The target is a predicted HicB-family nuclease of the RNase H fold from Alphaproteobacteria, possibly a single domain of it.

Target sequence: MVTAYYPAIVERAGAGYSVFFPDLPGCTSAGATLQEAARAAEAALNGHLISIVEAGEALPDPSEMDDLERDPEIDEVARILVRGEYPGRSVDINVTTEE

Starting binder, a 114-residue nanobody: QVQLVESGGGLVQAEGSLRLSCLVSGDVSSNAIMGWYRQAPGKQREFVARIYAGGYQRYADSVRGRFTISKDNSKKTLYLQMGSLQPEDTAVYYCRLVSGNEYWGQGTQVTVSS

Predicted structure:
Amino acid sequence: MVTAYYPAIVERAGAGYSVFFPDLPGCTSAGATLQEAARAAEAALNGHLISIVEAGEALPDPSEMDDLERDPEIDEVARILVRGEYPGRSVDINVTTEE
Amino acid sequence: QVQLVESGGGLVQAEGSLRLSCLVSGDVSSNAIMGWYRQAPGKQREFVARIYAGGYQRYADSVRGRFTISKDNSKKTLYLQMGSLQPEDTAVYYCRLVSGNEYWGQGTQVTVSS
Repeated sequence: MVTAYYPAIVERAGAGYSVFFPDLPGCTSAGATLQEAARAAEAALNGHLISIVEAGEALPDPSEMDDLERDPEIDEVARILVRGEYPGRSVDINVTTEE
Repeated sequence: QVQLVESGGGLVQAEGSLRLSCLVSGDVSSNAIMGWYRQAPGKQREFVARIYAGGYQRYADSVRGRFTISKDNSKKTLYLQMGSLQPEDTAVYYCRLVSGNEYWGQGTQVTVSS
């Protein structure tokens, strides 16, 4: 397994929280508490990274946390670095199966 | 000094399509957040779509599946592809850019007839 860290923005969404990754189109999660939203964000990131790798695509470079713009229309409550894990083995040799 | 100029608005029949463009001029960070908003007569301006520099996109529920936001960094242009247009989509559409400060265009009118 290979690891990568991506910044995520946590926003208030109704009675709970929403999390999205500025560098990863379509990668979001939610939770009723911050801890639940953060755990869900980890699962969402892992699935998204695995999909990119299995498609044979390059992973996007993570933004630096300090370079992310703040949009005052987003009720941002936190910025977090989320650890992602994915199988990092090449699929180009002799039809090797990855996990 | 940053300027935003919208174009592509007009009159279209229901179920039609339009593509709005927003040309960005001036010295703008590649990290800018960009988006589209709209204001119908007698209503408050509402969020339509937003795109982050890294490609994350968000849409208002009322347009999800029908509208697509995109950008071309080489042309400094933000787009809104609008499909399946309905009369309730009639509004002035505004381009918005956030890069330290918030910038707005003058707007382009979209009118959807039934």

The site combines target strand residues E11 and F20, the loop around P22, and an acidic stretch from D66 to E73. The nanobody meets it with its three binding loops (CDR1 to CDR3) and part of its framework. Numbering is sequential along each chain and follows no antibody scheme. All structures and outcomes here are model predictions, not experimental results. Each round modifies the parent, the best design so far.

## Round 1: R50T and V98T

Binder R50 in CDR2 forms salt bridges with target D71 and E73 and rests against I74. Binder V98 in CDR3 grazes target E69 and R70. Predicted binding strength is lower than for the parent, which stays. T50 hardly reaches target D71, and T98 remains peripheral, so losing arginine's reach and charge is the likelier cause.

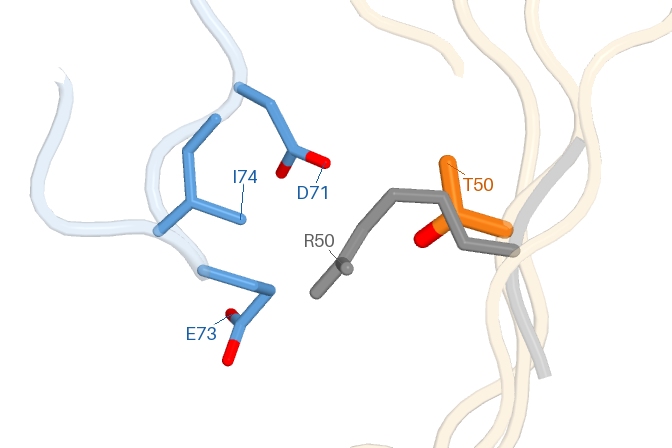
R50T beside target D71, E73 and I74, with the old side chain gray, the new one orange and the target's residues blue. Here and below, any dashes link polar atoms that lie close in one sampled model; a bond that most other predictions lack is treated as absent in the text.

## Round 2: N31H and R96S

Binder N31 in CDR1 brushes target D67 and E69, while R96 in CDR3 pairs with target D71 and E73. Against the parent, modelled binding is stronger, and both substitutions are kept. H31 packs against target D67 and hydrogen-bonds to it. S96 has no lasting contact, but binder Y52 gains a hydrogen bond to target D71, and framework F47 meets target E73. These gains may outweigh the lost salt bridges.

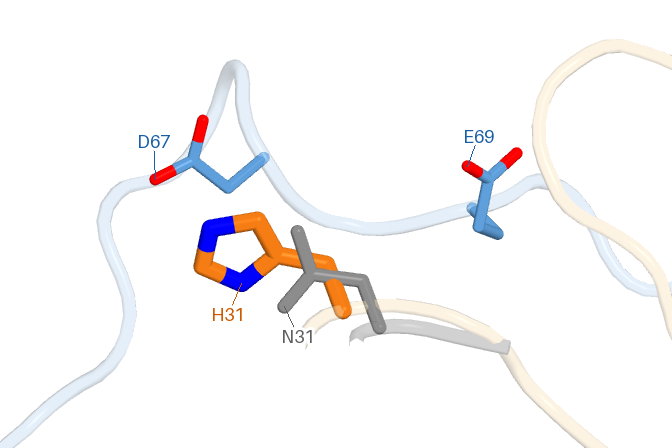
N31H beside target D67 and E69.

## Round 3: Y56V and S96N

Binder Y56 in CDR2 lies against target F20, P22 and T28, with a backbone hydrogen bond to P22. Binder S96 has no steady partner. Placed in the parent, the pair shifts predicted binding favorably and is carried forward. V56 loses the backbone bond but covers target F20, P22 and P25, while N96 stays unengaged. Compact valine may suit this nonpolar patch, although its effect is not isolated.

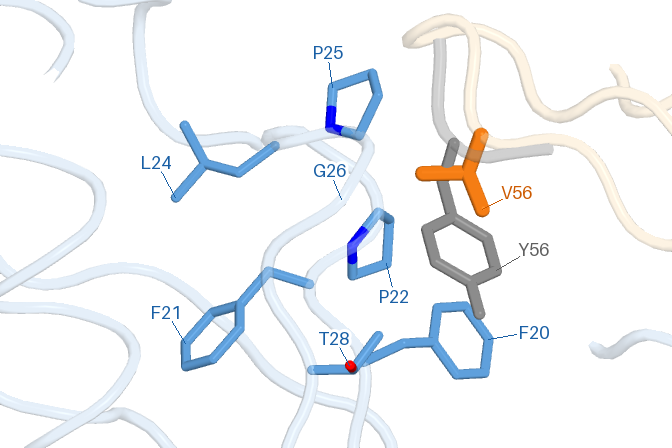
Y56V beside target F20, P22, P25 and T28.

## Round 4: H31N and R50H

Binder H31 hydrogen-bonds to target D67, and R50 forms a salt bridge with target D71. The modelled interface after these substitutions is plausibly far less stable, so the parent stands. No reliable pose emerges. Disturbing both polar anchors may be responsible, but there are no new contacts to check.

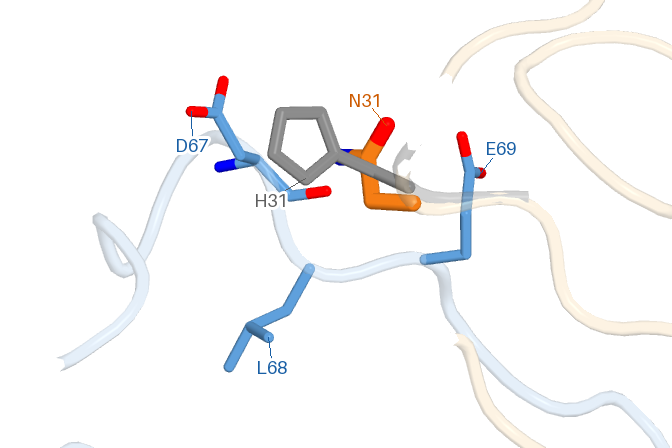
H31N laid onto the parent's pose, near target D67, L68 and E69.

## Round 5: V56A and V98Y

Binder V56 covers target F20, P22 and P25, while V98 skims target E69, R70 and P72. The change is predicted to reduce affinity sharply and is dropped. A56 regains the backbone bond to target P22 but loses F20 and P25, and binder Y98 adds no firm contact. Alanine is probably too small for the patch, though the bulky tyrosine may also cost something.

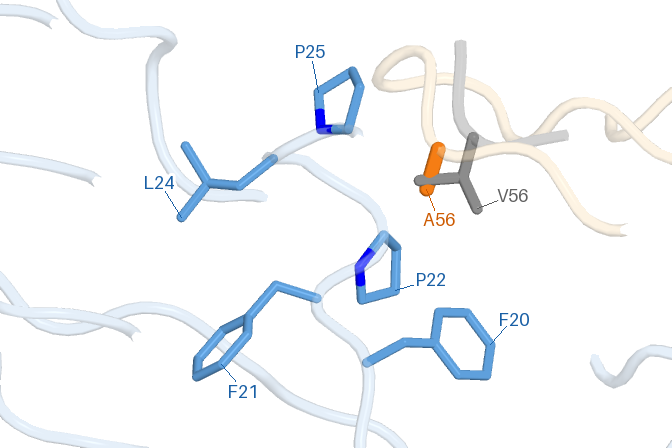
V56A beside target F20, P22 and P25.

## Round 6: H31N, A32P, R50H and V98I

Binder H31 and R50 hold target D67 and D71, respectively. Binder A32 grazes target E69, and V98 lightly touches target E69, R70 and P72. Computed binding strength is higher than for the parent, and all four substitutions are kept.

N31 hydrogen-bonds to target S63 and lies against D67. Binder H50 hydrogen-bonds to target D71 and packs against D71 and E73. Binder I98 settles onto target E69 and P72, while P32 stays marginal. Since H31N and R50H alone fare badly in round 4, A32P, V98I or both make the difference. Proline may stiffen CDR1, and isoleucine's extra carbon may improve packing.

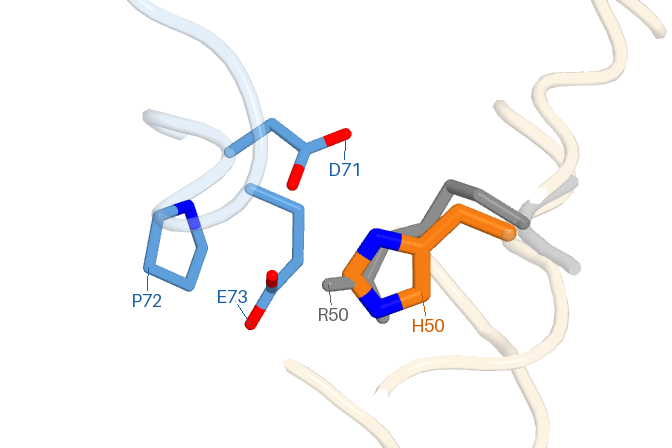
R50H beside target D71, P72 and E73.

## Round 7: H50N and I98Y

Binder H50 contacts target D71 and E73, and I98 rests on target E69 and P72. Compared with the parent, predicted binding is weaker, and neither substitution is kept. N50 preserves the hydrogen bond to target D71 without the packing, and Y98 loses target P72. Close fit seems to matter alongside hydrogen bonding.

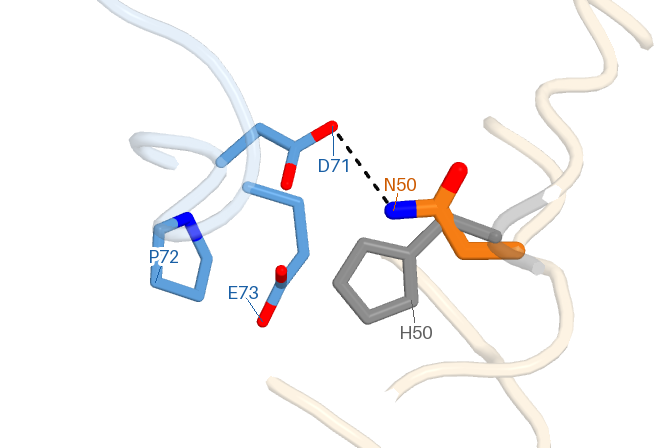
H50N beside target D71, P72 and E73.

## Round 8: Y52L and S99R

Binder Y52 in CDR2 lies against target F20 and D71 and hydrogen-bonds to the latter. Binder S99 in CDR3 brushes target E69. Introduced into the parent, the pair shifts computed binding very unfavorably and is discarded. The complex cannot be placed with confidence. Leucine lacks tyrosine's ring and hydroxyl, a plausible cause, but R99 may contribute.

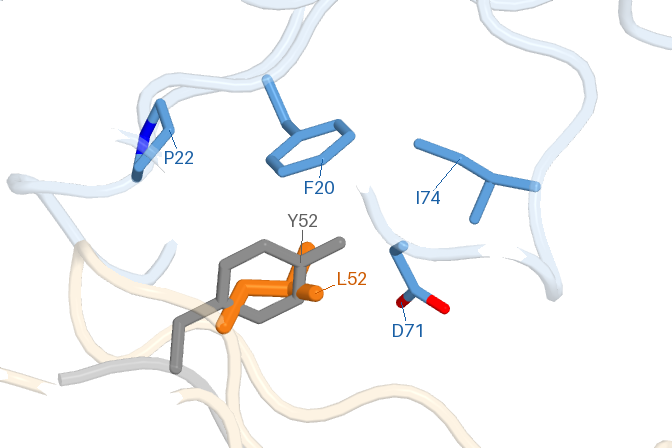
Y52L laid onto the parent's pose, near target F20, P22 and D71.

## Round 9: H50R and I98V

Binder H50 hydrogen-bonds to target D71 and touches E73, while binder I98 meets target E69 and P72. The resulting interface is expected to be much less stable, and the parent remains. R50 restores a salt bridge to target D71 but lacks the E73 contact. Binder V98 keeps isoleucine's partners. These modest differences do not explain so large a drop.

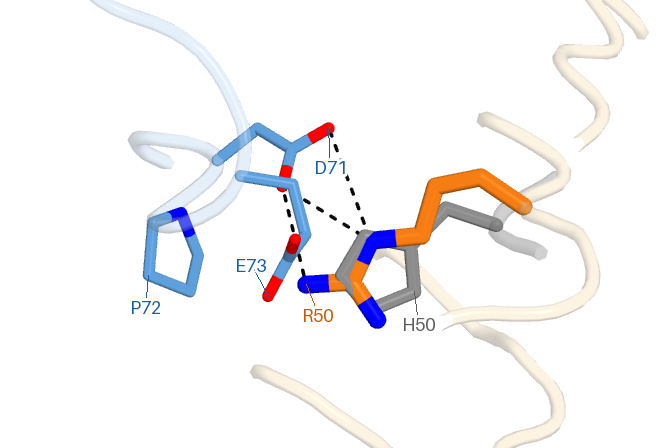
H50R beside target D71, P72 and E73.

## Round 10: V28I and S29R

In the binder's CDR1, V28 has no lasting target contact and S29 only grazes target E69. The change is predicted to enhance affinity, and the variant becomes the parent. R29 forms a salt bridge with target E69, while I28 remains unengaged. A long, positive side chain reaching the acidic stretch is the likely benefit, though I28 could act indirectly.

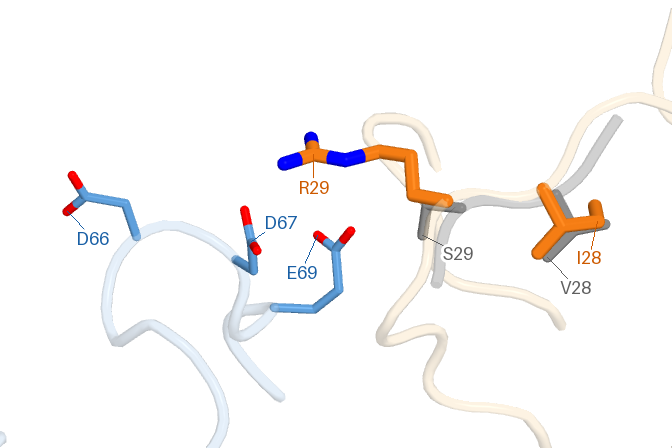
S29R and V28I with target D66, D67 and E69.

## Round 11: R29S and V56Y

Binder R29 pairs with target E69, and V56 sits on target F20, P22 and P25. Modelled binding strength falls below that of the parent, which is retained. S29 offers target E69 a hydrogen bond in place of the salt bridge. Y56 misses target P25, and binder H50 stops packing against target D71. Both charge pairing and fit probably suffer.

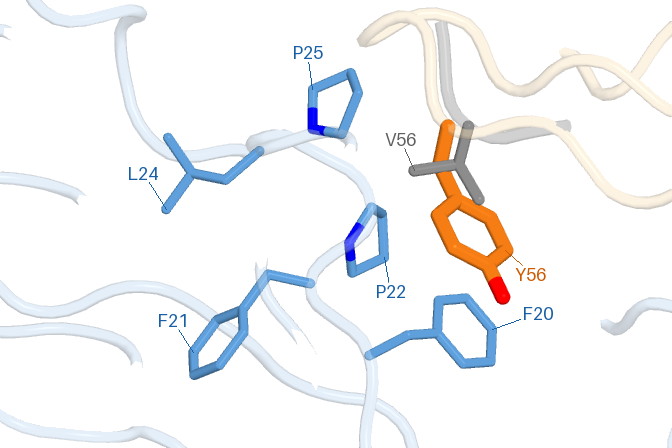
V56Y beside target F20, P22 and P25.

## Round 12: N31S and I33L

Binder N31 hydrogen-bonds to target S63, and I33, also in CDR1, lies against target E69 and D71. Relative to the parent, predicted binding is far weaker, and the pair is dropped. S31 touches target D67 but loses the S63 bond, while binder L33 keeps the same partners. Binder Y52 gives up target D71 and gains target I9 and P22, suggesting that small CDR1 changes can unsettle a neighboring loop's contacts.

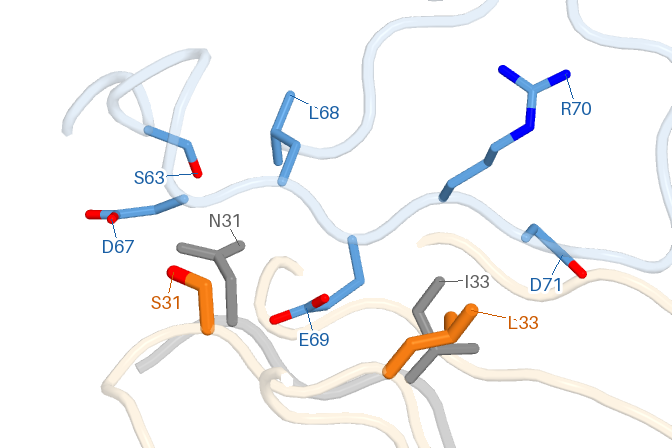
I33L and N31S beside target S63, D67, E69 and D71.

## Round 13: R29L, R58E, I98L and G100P

Binder R29 and R58 form salt bridges with target E69 and E11, respectively. In CDR3, I98 contacts target E69 and P72, and the G100 backbone hydrogen-bonds to target E69. Together the substitutions shift predicted binding very unfavorably, and none is kept. No dependable pose is found. Leucine removes a positive charge, glutamate may repel target E11, and proline lacks a backbone NH, but their effects cannot be separated.

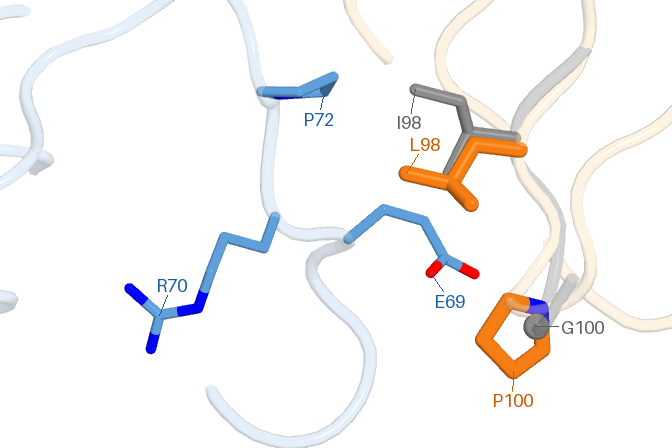
I98L and G100P laid onto the parent's pose, near target E69, R70 and P72.

## Round 14: H50R and V56Y

Binder H50 packs against and hydrogen-bonds to target D71, while V56 covers target F20, P22 and P25. The computed interface is plausibly far less stable, so the parent stays. R50 forms a salt bridge with target D71, and Y56 again misses target P25. As in round 9, the added charge brings no net gain, perhaps because arginine fits this version of the interface poorly.

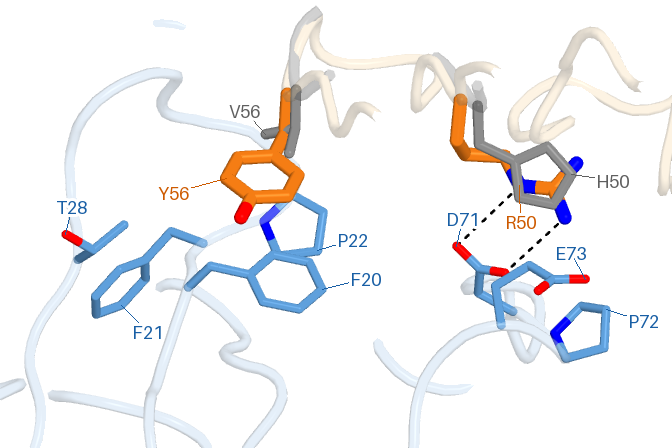
V56Y and H50R beside target F20, P22, D71 and E73.

## Round 15: R29S, H50R, V56Y and I98V

Binder R29 and I98 engage target E69, with I98 also on target P72. Binder H50 holds target D71, and V56 covers the nonpolar patch. Restoring these four starting residues is predicted to reduce affinity greatly, and the parent is unchanged. S29 hydrogen-bonds to target E69, R50 pairs with target D71, and Y56 regains its backbone bond to target P22. These apparently cannot offset losing the salt bridge and position 98 packing at target E69, the target P25 contact, and binder N31's bond to target S63.

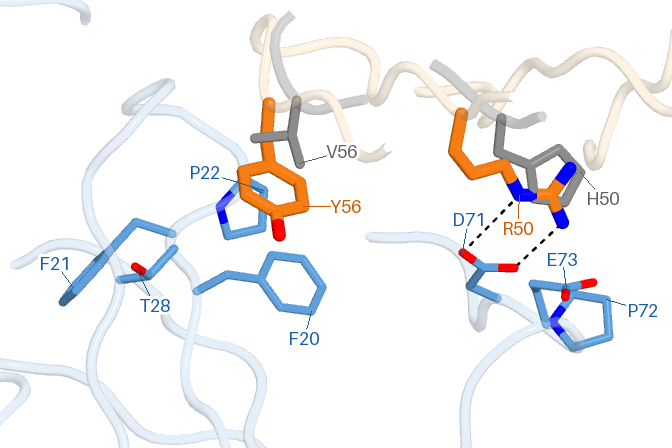
V56Y and H50R with target F20, P22, T28 and D71.

## Round 16: G54N and I98Q

Binder G54 in CDR2 skims target P22, D23 and P25, and I98 rests on target E69 and P72. Predicted binding strength is far lower than for the parent, which stands. The variant has no trustworthy pose. Position 54 may have little room for a side chain, or polar glutamine may suit target P72 poorly.

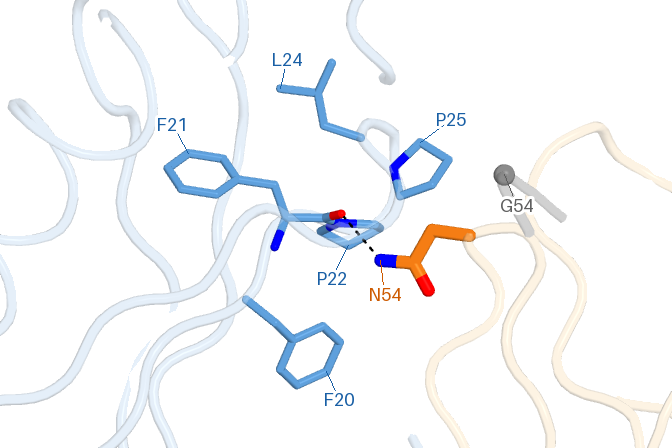
G54N beside target F20, P22 and P25.

## Round 17: R29S, H50F, Y52S and R58K

Binder R29 and R58 pair with target E69 and E11. Binder H50 and Y52 hydrogen-bond to target D71, and Y52 also meets target F20. Against the parent, computed binding is much weaker, and the set is discarded. The pose is uncertain. Phenylalanine cannot supply histidine's hydrogen bond and serine lacks tyrosine's reach, so losing the hold on target D71 is one possible cause.

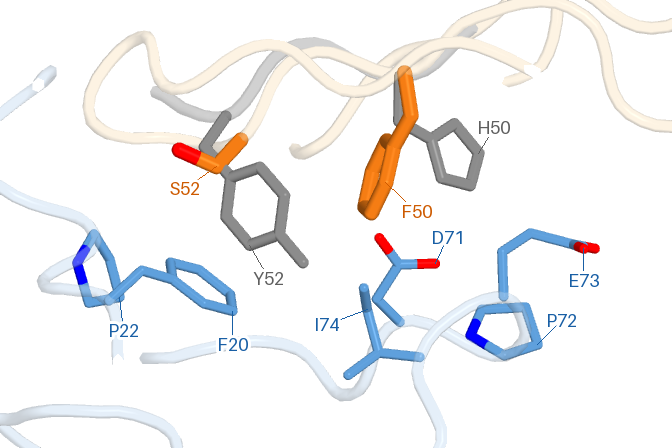
Y52S and H50F laid onto the parent's pose, near target F20, D71 and E73.

## What the predictions favor

The best design comes from round 10 and is predicted to bind far better than the start. It carries V28I, S29R, A32P, R50H, Y56V, R96N and V98I.

Final sequence: QVQLVESGGGLVQAEGSLRLSCLVSGDIRSNPIMGWYRQAPGKQREFVAHIYAGGVQRYADSVRGRFTISKDNSKKTLYLQMGSLQPEDTAVYYCNLISGNEYWGQGTQVTVSS

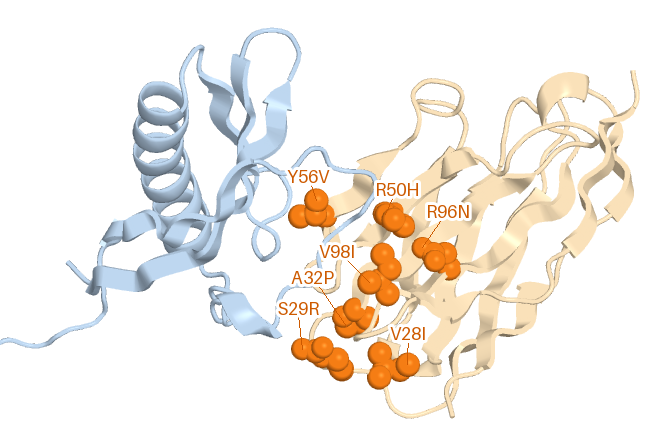
The final complex, with the target pale blue, the binder pale orange and side chains that differ from the start as orange spheres.

The predictions favor a binder that surrounds the target's acidic loop with close packing and hydrogen bonds. Binder H50 and Y52 hold target D71, I33 and I98 lie along target E69, and framework Y37 and F47 meet target E73. Binder N31 bonds to target S63, and the G100 backbone to target E69. Valine at binder position 56 appears well sized for the patch of target F20, P22 and P25.

Positive charge is favored selectively: binder R29 and R58 pair with target E69 and E11, whereas the best design does without arginine at 50 and 96. Because substitutions come in groups, single-position preferences remain inferences. With that caution, the predictions argue against replacing binder Y52, G54 or G100, using alanine or tyrosine at 56, putting tyrosine or glutamine at 98, or restoring R50 simply because the target is acidic.